Student: The target is a leucine rich repeat variant from an unclassified Roseateles, possibly just one domain of it.

Target sequence: MICSAEEFARLRISQIPAEQERAGSDDAPADVWLAVIERYPDMREWVANNKTVPLEVLDRLANDPSTAVRYTVAGKRKLSQDLQRALMRDPDSSVRHALACNAKCDTAVLAELTSDEEPFVSDAAKKRLQVRSGAL

Starting nanobody: QVQLQESGGGLVQAGGSLRLSCAASGSIAGARTITWYRQAPGKQREWVATMFIYDRTDYASSVEGRFTLSRDNAKNTVYLQMNSLKPEDTAVYYCNLEIDSVKYWGQGTQVTVSS

Co-folded model of the target and the binder:
Amino acid sequence: MICSAEEFARLRISQIPAEQERAGSDDAPADVWLAVIERYPDMREWVANNKTVPLEVLDRLANDPSTAVRYTVAGKRKLSQDLQRALMRDPDSSVRHALACNAKCDTAVLAELTSDEEPFVSDAAKKRLQVRSGAL
Amino acid sequence: QVQLQESGGGLVQAGGSLRLSCAASGSIAGARTITWYRQAPGKQREWVATMFIYDRTDYASSVEGRFTLSRDNAKNTVYLQMNSLKPEDTAVYYCNLEIDSVKYWGQGTQVTVSS
Repeated sequence: MICSAEEFARLRISQIPAEQERAGSDDAPADVWLAVIERYPDMREWVANNKTVPLEVLDRLANDPSTAVRYTVAGKRKLSQDLQRALMRDPDSSVRHALACNAKCDTAVLAELTSDEEPFVSDAAKKRLQVRSGAL
Repeated sequence: QVQLQESGGGLVQAGGSLRLSCAASGSIAGARTITWYRQAPGKQREWVATMFIYDRTDYASSVEGRFTLSRDNAKNTVYLQMNSLKPEDTAVYYCNLEIDSVKYWGQGTQVTVSS
């Protein structure tokens, strides 16, 4: 368990592979994650990348001004339907593409993404729907 | 302002290979997307392939398995390796970079695949 924002920051920049793995895999209390977001803004995408980060933290990061952070959130397997609907309307096409490629994206959200103005988003959504139908 | 120059186009027989290069006048390390488009005479511009952050890639279905994106940040250059070329791949190929929400376009390089 990661017990402080300072511990997360140390693990994330560590040159020891086991410590970097903990930054991606260890859980932490939600207030620790929120403290990282406040005190270490350059590490927000790595908070989103952590396998244990709770939905309430992902909700906060889905509104981050950094596209890299929102891009990372869009790839998370635990997105709520409300969060997916927010991300499918993201102004950045790379965020919408990441959502279209997400194996856990709801079929209804994917169906809407097939009409996205950006070809690499709409094509990704069509491919994902085809995989789900067993056509591939 | 970043300037892009495509190269590596030319005439090739069907089944052949070409490698396109897109050389940037500035750093490409911060590029959010690196995209190749193509446009055949009388047709609308068509998406070919995109590289995203963390070097994740996606390809149009018509080229998947035949084309491969790569980049060399030290040379500020993006590559499109095109294998098993078909006559329908004939087009002008354009490189596009998005950096800091600004999109930069190259002038294009002609690829002609003879049957």

Tutor: Every structure and binding effect discussed here is predicted by computation, and none is measured in a laboratory.

Student: Numbering sequentially along each chain, what does Y59→R do in the nanobody's CDR2?

Tutor: It comes out level in the prediction, so the starting design remains the template, the best so far on which each step builds. Position 59 hydrogen-bonds to the target's K127 through its backbone, which either side chain allows. The binder's E64 loses its salt bridge to K127, at no evident cost.

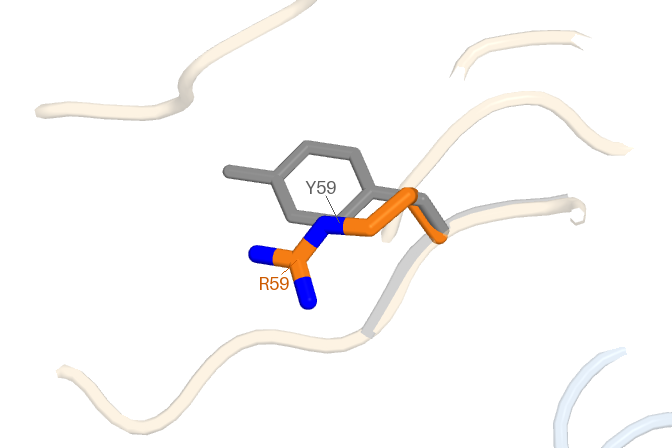
Y59→R, with the old side chain gray and the new one orange; target residues, blue in these close-ups, are too distant to appear here. Dashes in these pictures mark polar contacts in a single prediction; a bond that most other predictions lack is treated as absent in the text.

Student: What about F52→V, also in CDR2?

Tutor: That is more likely to bind, by the model, and becomes the template. Phenylalanine lies against the target's Y71, S94, H97 and F120, while valine reaches only Y71 and S94. Nearby, the binder's W47 shifts from target P119 to A124, its Y37 picks up P119, and its D58 gains a salt bridge to R128, though its R56 loses a hydrogen bond to Y71. The smaller side chain may let its neighbors settle more comfortably.

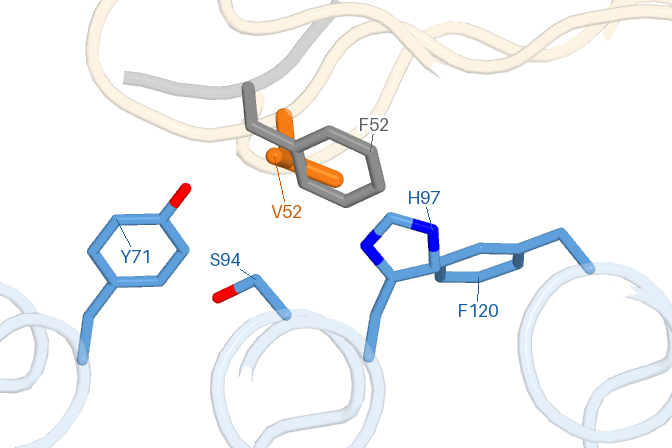
F52→V beside target residues Y71, S94, H97 and F120.

Student: And A29→S + I53→F?

Tutor: The pair underperforms in silico and is dropped. Position 29, in CDR1, has no lasting hold on the target either way. At 53, phenylalanine rests on the target's Y71 as isoleucine does, but the binder's adjacent Y54 loses both its packing on Y71 and its hydrogen bond to target E45. The new ring may displace that neighbor, although the edits aren't tested separately.

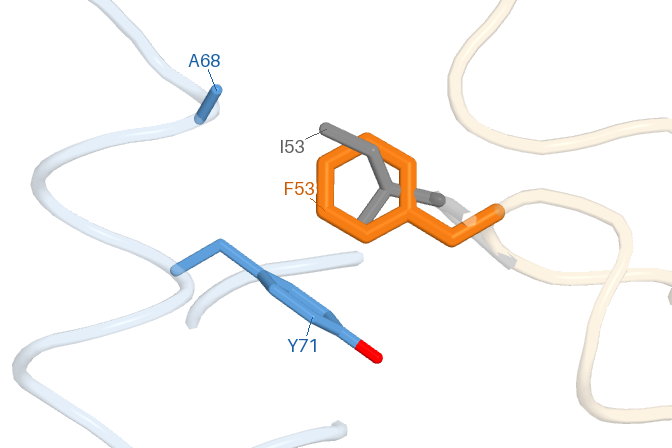
I53→F with the target's A68 and Y71.

Student: How does R56→N + S101→G fare?

Tutor: It comes out ahead in the prediction, and both edits enter the template. In CDR2, R56 only leans on the target's Y71, whereas the shorter asparagine hydrogen-bonds to it. Position 101, in CDR3, makes no consistent contact before or after at this step. The hydrogen bond is a plausible explanation, but glycine could also contribute by freeing the loop.

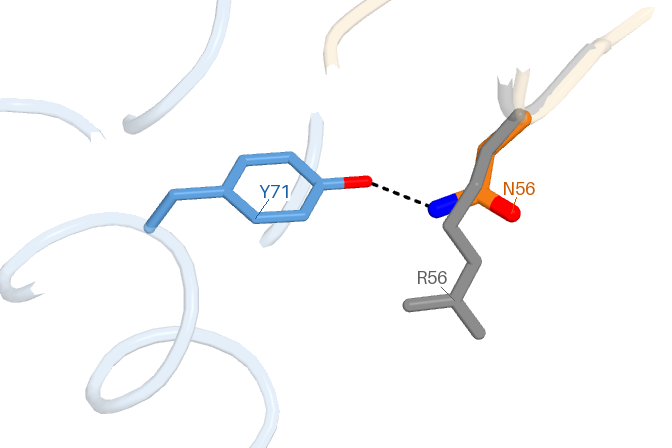
R56→N next to the target's Y71.

Student: What happens with T35→V + V52→Y?

Tutor: This is far less likely to bind, by the model, so the template stays. In it, the binder's T35 only grazes target F120, and V52 sits against Y71 and S94. The variant has no reliable placement on the target, leaving no new contacts to read. Tyrosine may be too large at 52, or the threonine hydroxyl may matter at 35.

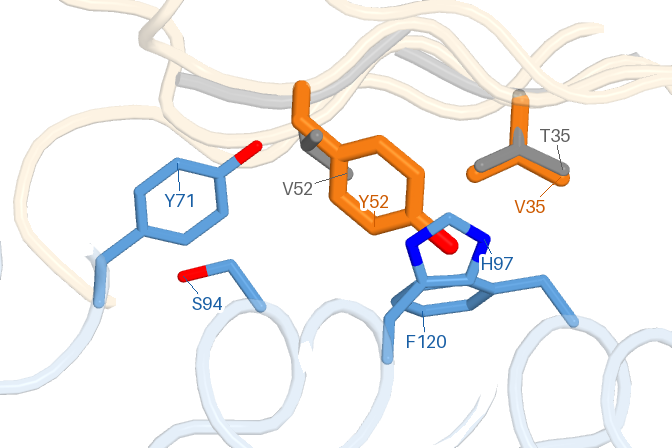
V52→Y + T35→V laid onto the template's pose, with target Y71, S94, H97 and F120.

Student: What does I53→R + E98→Q do?

Tutor: It falls far behind in the prediction and isn't kept. Isoleucine at 53 packs against the target's T67, Y71 and S94, while arginine touches A68 and Y71. Position 98, in CDR3, just brushes target S93 with either residue. A long, charged side chain may be a poor fit for this uncharged patch, but removing the charge at 98 could matter too.

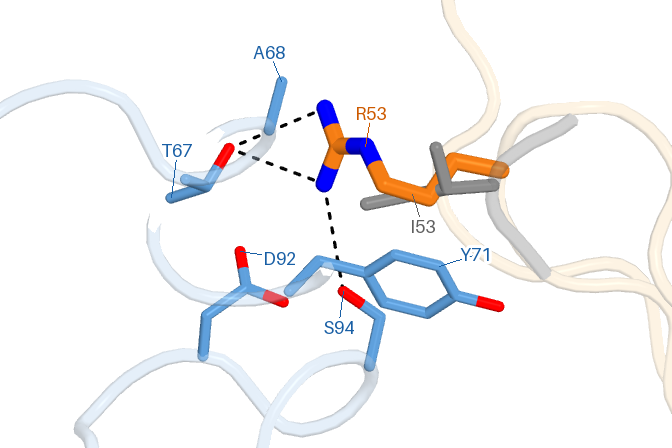
I53→R among target residues T67, A68, Y71, D92 and S94.

Student: And D58→N + E98→Y?

Tutor: These edits are expected to hurt greatly, and the model finds no convincing bound arrangement. The template's D58, in CDR2, packs against and hydrogen-bonds to the target's H97, and forms salt bridges with K127 and R128. Asparagine has a similar shape but no negative charge to pair with those basic residues. That is a likely cost, though a bulky tyrosine replacing the lightly touching E98 may add to it. Neither edit is retained.

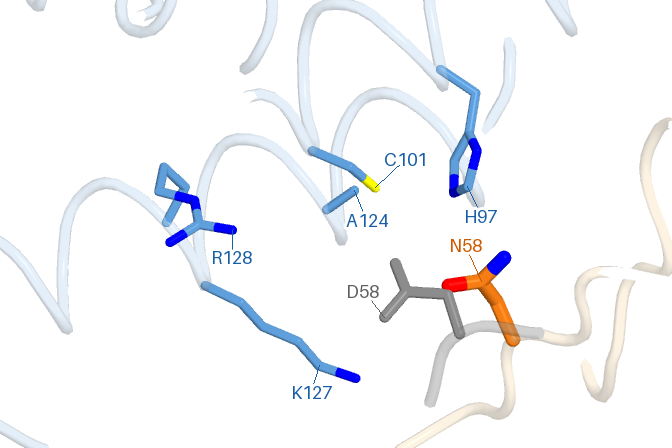
D58→N near the target's H97, A124, K127 and R128.

Student: How about R32→N + I53→F?

Tutor: The variant underperforms in silico, leaving the template unchanged. R32, in CDR1, packs on and hydrogen-bonds to the target's T67 and forms a salt bridge with D92. Asparagine manages only a hydrogen bond to D92. Phenylalanine at 53 keeps isoleucine's partners and adds target A68, while the binder's D58 stops packing on H97. F53 has now appeared in two losing variants, which is suggestive, but never alone.

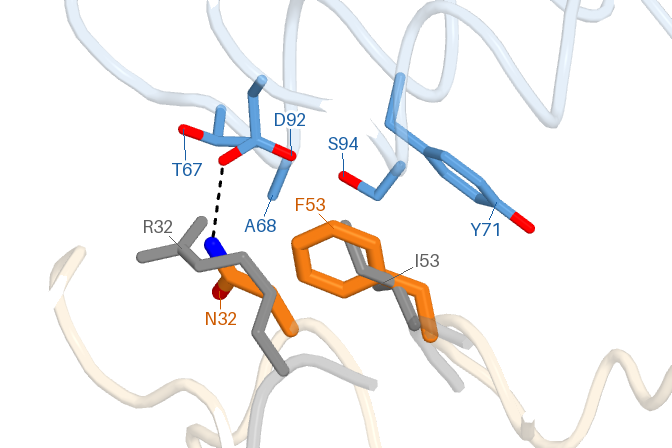
R32→N + I53→F with target T67, A68, Y71, D92 and S94.

Student: What does T35→M do by itself?

Tutor: It makes the nanobody much less likely to bind, by the model, with no dependable pose, and is discarded. Threonine scarcely reaches the target's F120, yet this edit alone is enough to upset the complex. There may be no room for a long side chain, or threonine may support the nanobody's own structure.

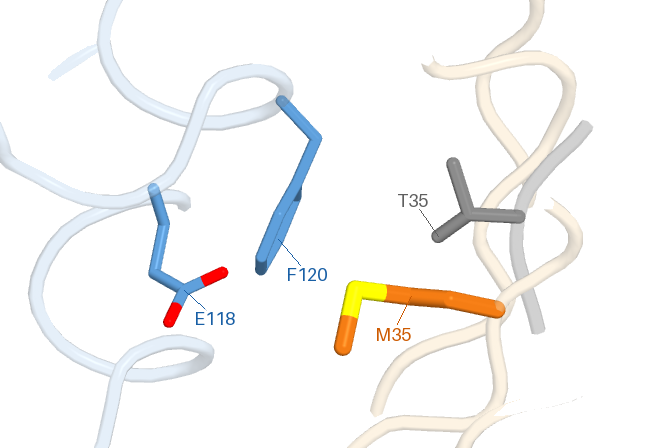
T35→M with the target's E118 and F120.

Student: What about R32→Y + I53→P?

Tutor: Together they outperform the template in silico and replace it. Tyrosine gives up arginine's links to target T67 and D92 and makes no steady contact of its own. Proline keeps the packing on target Y71 and S94, and its backbone accepts a hydrogen bond from Y71. Elsewhere, the binder's A31 meets A68 and its Y37 hydrogen-bonds to E118, while D58 loses its R128 salt bridge and its packing on H97. Proline restricts the backbone and may hold CDR2 in a useful shape, though the credit can't be divided.

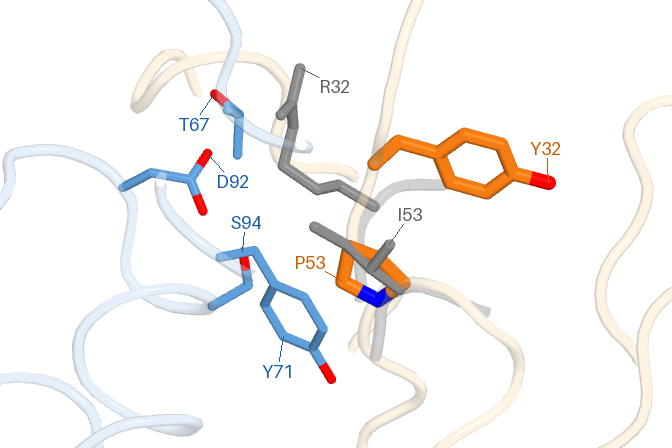
R32→Y + I53→P beside target T67, Y71, D92 and S94.

Student: And Y32→N?

Tutor: That comes out far behind in the prediction, so Y32 stays. Asparagine actually gains contacts, touching the target's T67 and D92 and hydrogen-bonding to D92. However, the binder's A31 leaves A68, and P53 loses its backbone bond to Y71. Tyrosine may help arrange the loops, so a residue can matter without gripping the target itself.

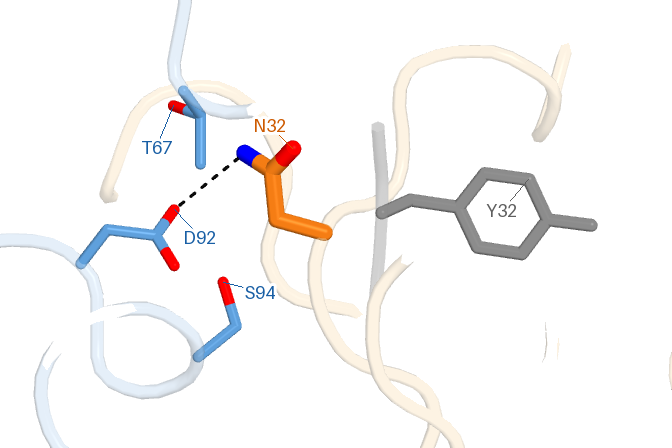
Y32→N with the target's T67, D92 and S94.

Student: What is the effect of T50→A + V52→L?

Tutor: This CDR2 pair is expected to help, and it becomes the template. Alanine keeps threonine's contact with target F120. Valine touches Y71, S94 and H97 in the outgoing template, and leucine trades Y71 for F120. The binder's T35 now packs on F120 too, W47 hydrogen-bonds to D123, and D58 rests on H97 again, although P53 loses its bond to Y71. Trimming 50 while lengthening 52 may give a closer hydrophobic fit around the F120 ring.

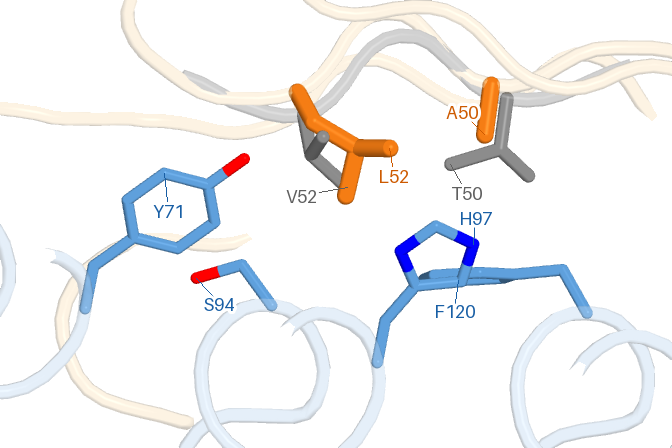
T50→A + V52→L with target Y71, S94, H97 and F120.

Student: How does A50→L + L52→F compare?

Tutor: It underperforms badly in silico and is set aside. Leucine at 50 still touches target F120, and phenylalanine at 52 adds Y71 to its partners. But the binder's T35 loses its packing on F120, W47 on D123, and P53 on S94. Enlarging both side chains probably overfills the space, and a new hydrogen bond from binder Y54 to target T72 doesn't compensate.

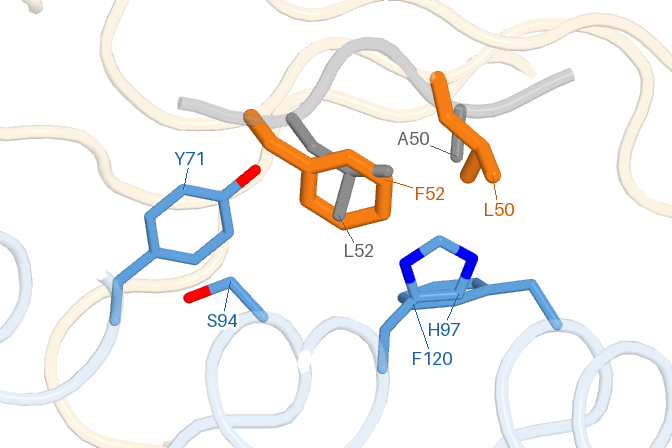
A50→L + L52→F beside the target's Y71, S94, H97 and F120.

Student: What about D58→G?

Tutor: By the model it is less likely to bind, so D58 remains. Glycine loses the packing and hydrogen bond with target H97 and the salt bridge with K127, and offers nothing in return. This single edit shows that the aspartate contributes to the prediction, though it doesn't separate charge from shape.

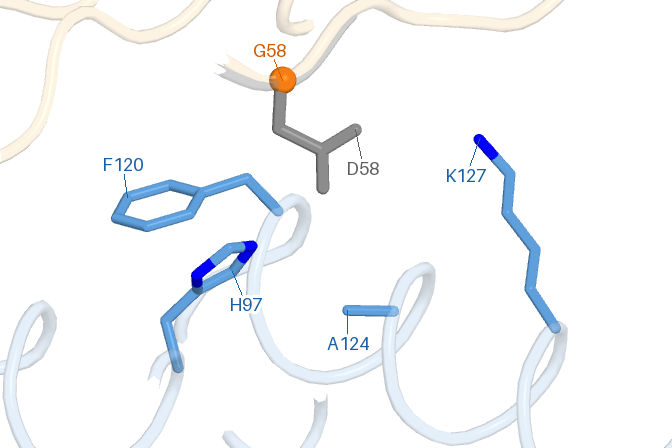
D58→G with target H97, F120, A124 and K127.

Student: And A50→R + P53→Y?

Tutor: That variant lands well behind in the prediction and isn't adopted. Arginine stays on target F120 and adds a hydrogen bond to S93, while tyrosine extends proline's contacts to T67 and A68. Meanwhile, the binder's A31 loses its packing on A68, W47 on D123, and L52 on H97. The larger residues seem to win contacts at their neighbors' expense, and losing proline's rigidity may also count.

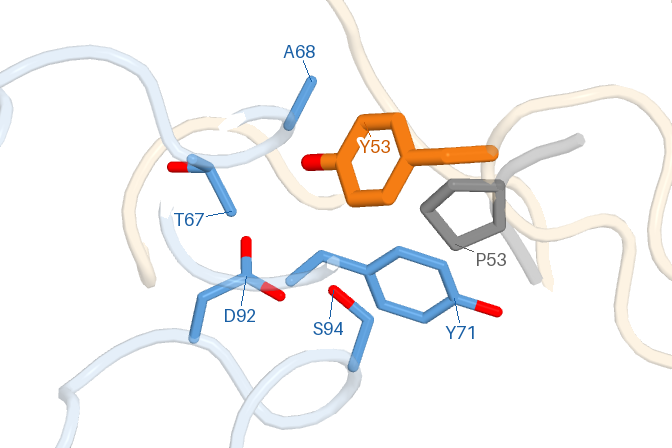
P53→Y among the target's T67, A68, Y71, D92 and S94.

Student: Which design is best overall, and what does this target want from a binder?

Tutor: The best is the current template, which carries R32→Y + T50→A + F52→L + I53→P + R56→N + S101→G. It comes out far ahead of the start in the prediction, with a confidently modelled interface.

Final nanobody: QVQLQESGGGLVQAGGSLRLSCAASGSIAGAYTITWYRQAPGKQREWVAAMLPYDNTDYASSVEGRFTLSRDNAKNTVYLQMNSLKPEDTAVYYCNLEIDGVKYWGQGTQVTVSS

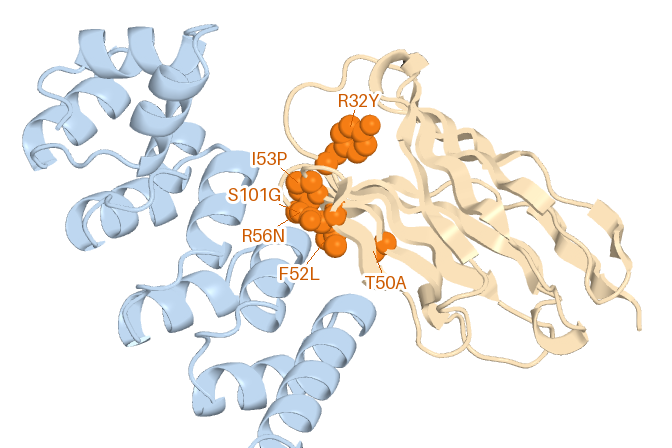
The whole final complex, with the target pale blue, the binder pale orange and the side chains that differ from the start as orange spheres.

Tutor: The predictions favor a close, uncrowded fit around the target's F120 and H97, made by the binder's T35, W47, a small A50 and a medium-sized aliphatic L52. Around target Y71, they favor a compact P53, the ring of Y54, which also hydrogen-bonds to E45, and a short polar N56. Position 58 suits an aspartate that meets target H97 and K127, and 32 does much better with tyrosine than asparagine despite lacking steady contact.

Polar contacts complete the modelled interface. The binder's Y37 and K103 engage target E118, the backbone of 59 meets K127, and CDR3's E98, D100 and G101 between them reach S93, T67 and D92. None of those CDR3 positions is tested alone, so their needs are less certain.

The predictions argue against methionine at 35, asparagine at 32 and removing the side chain at 58. From paired edits, they also caution against large residues at 50 and 53 and aromatic rings at 52, where extra contacts often come with losses for the residues around them.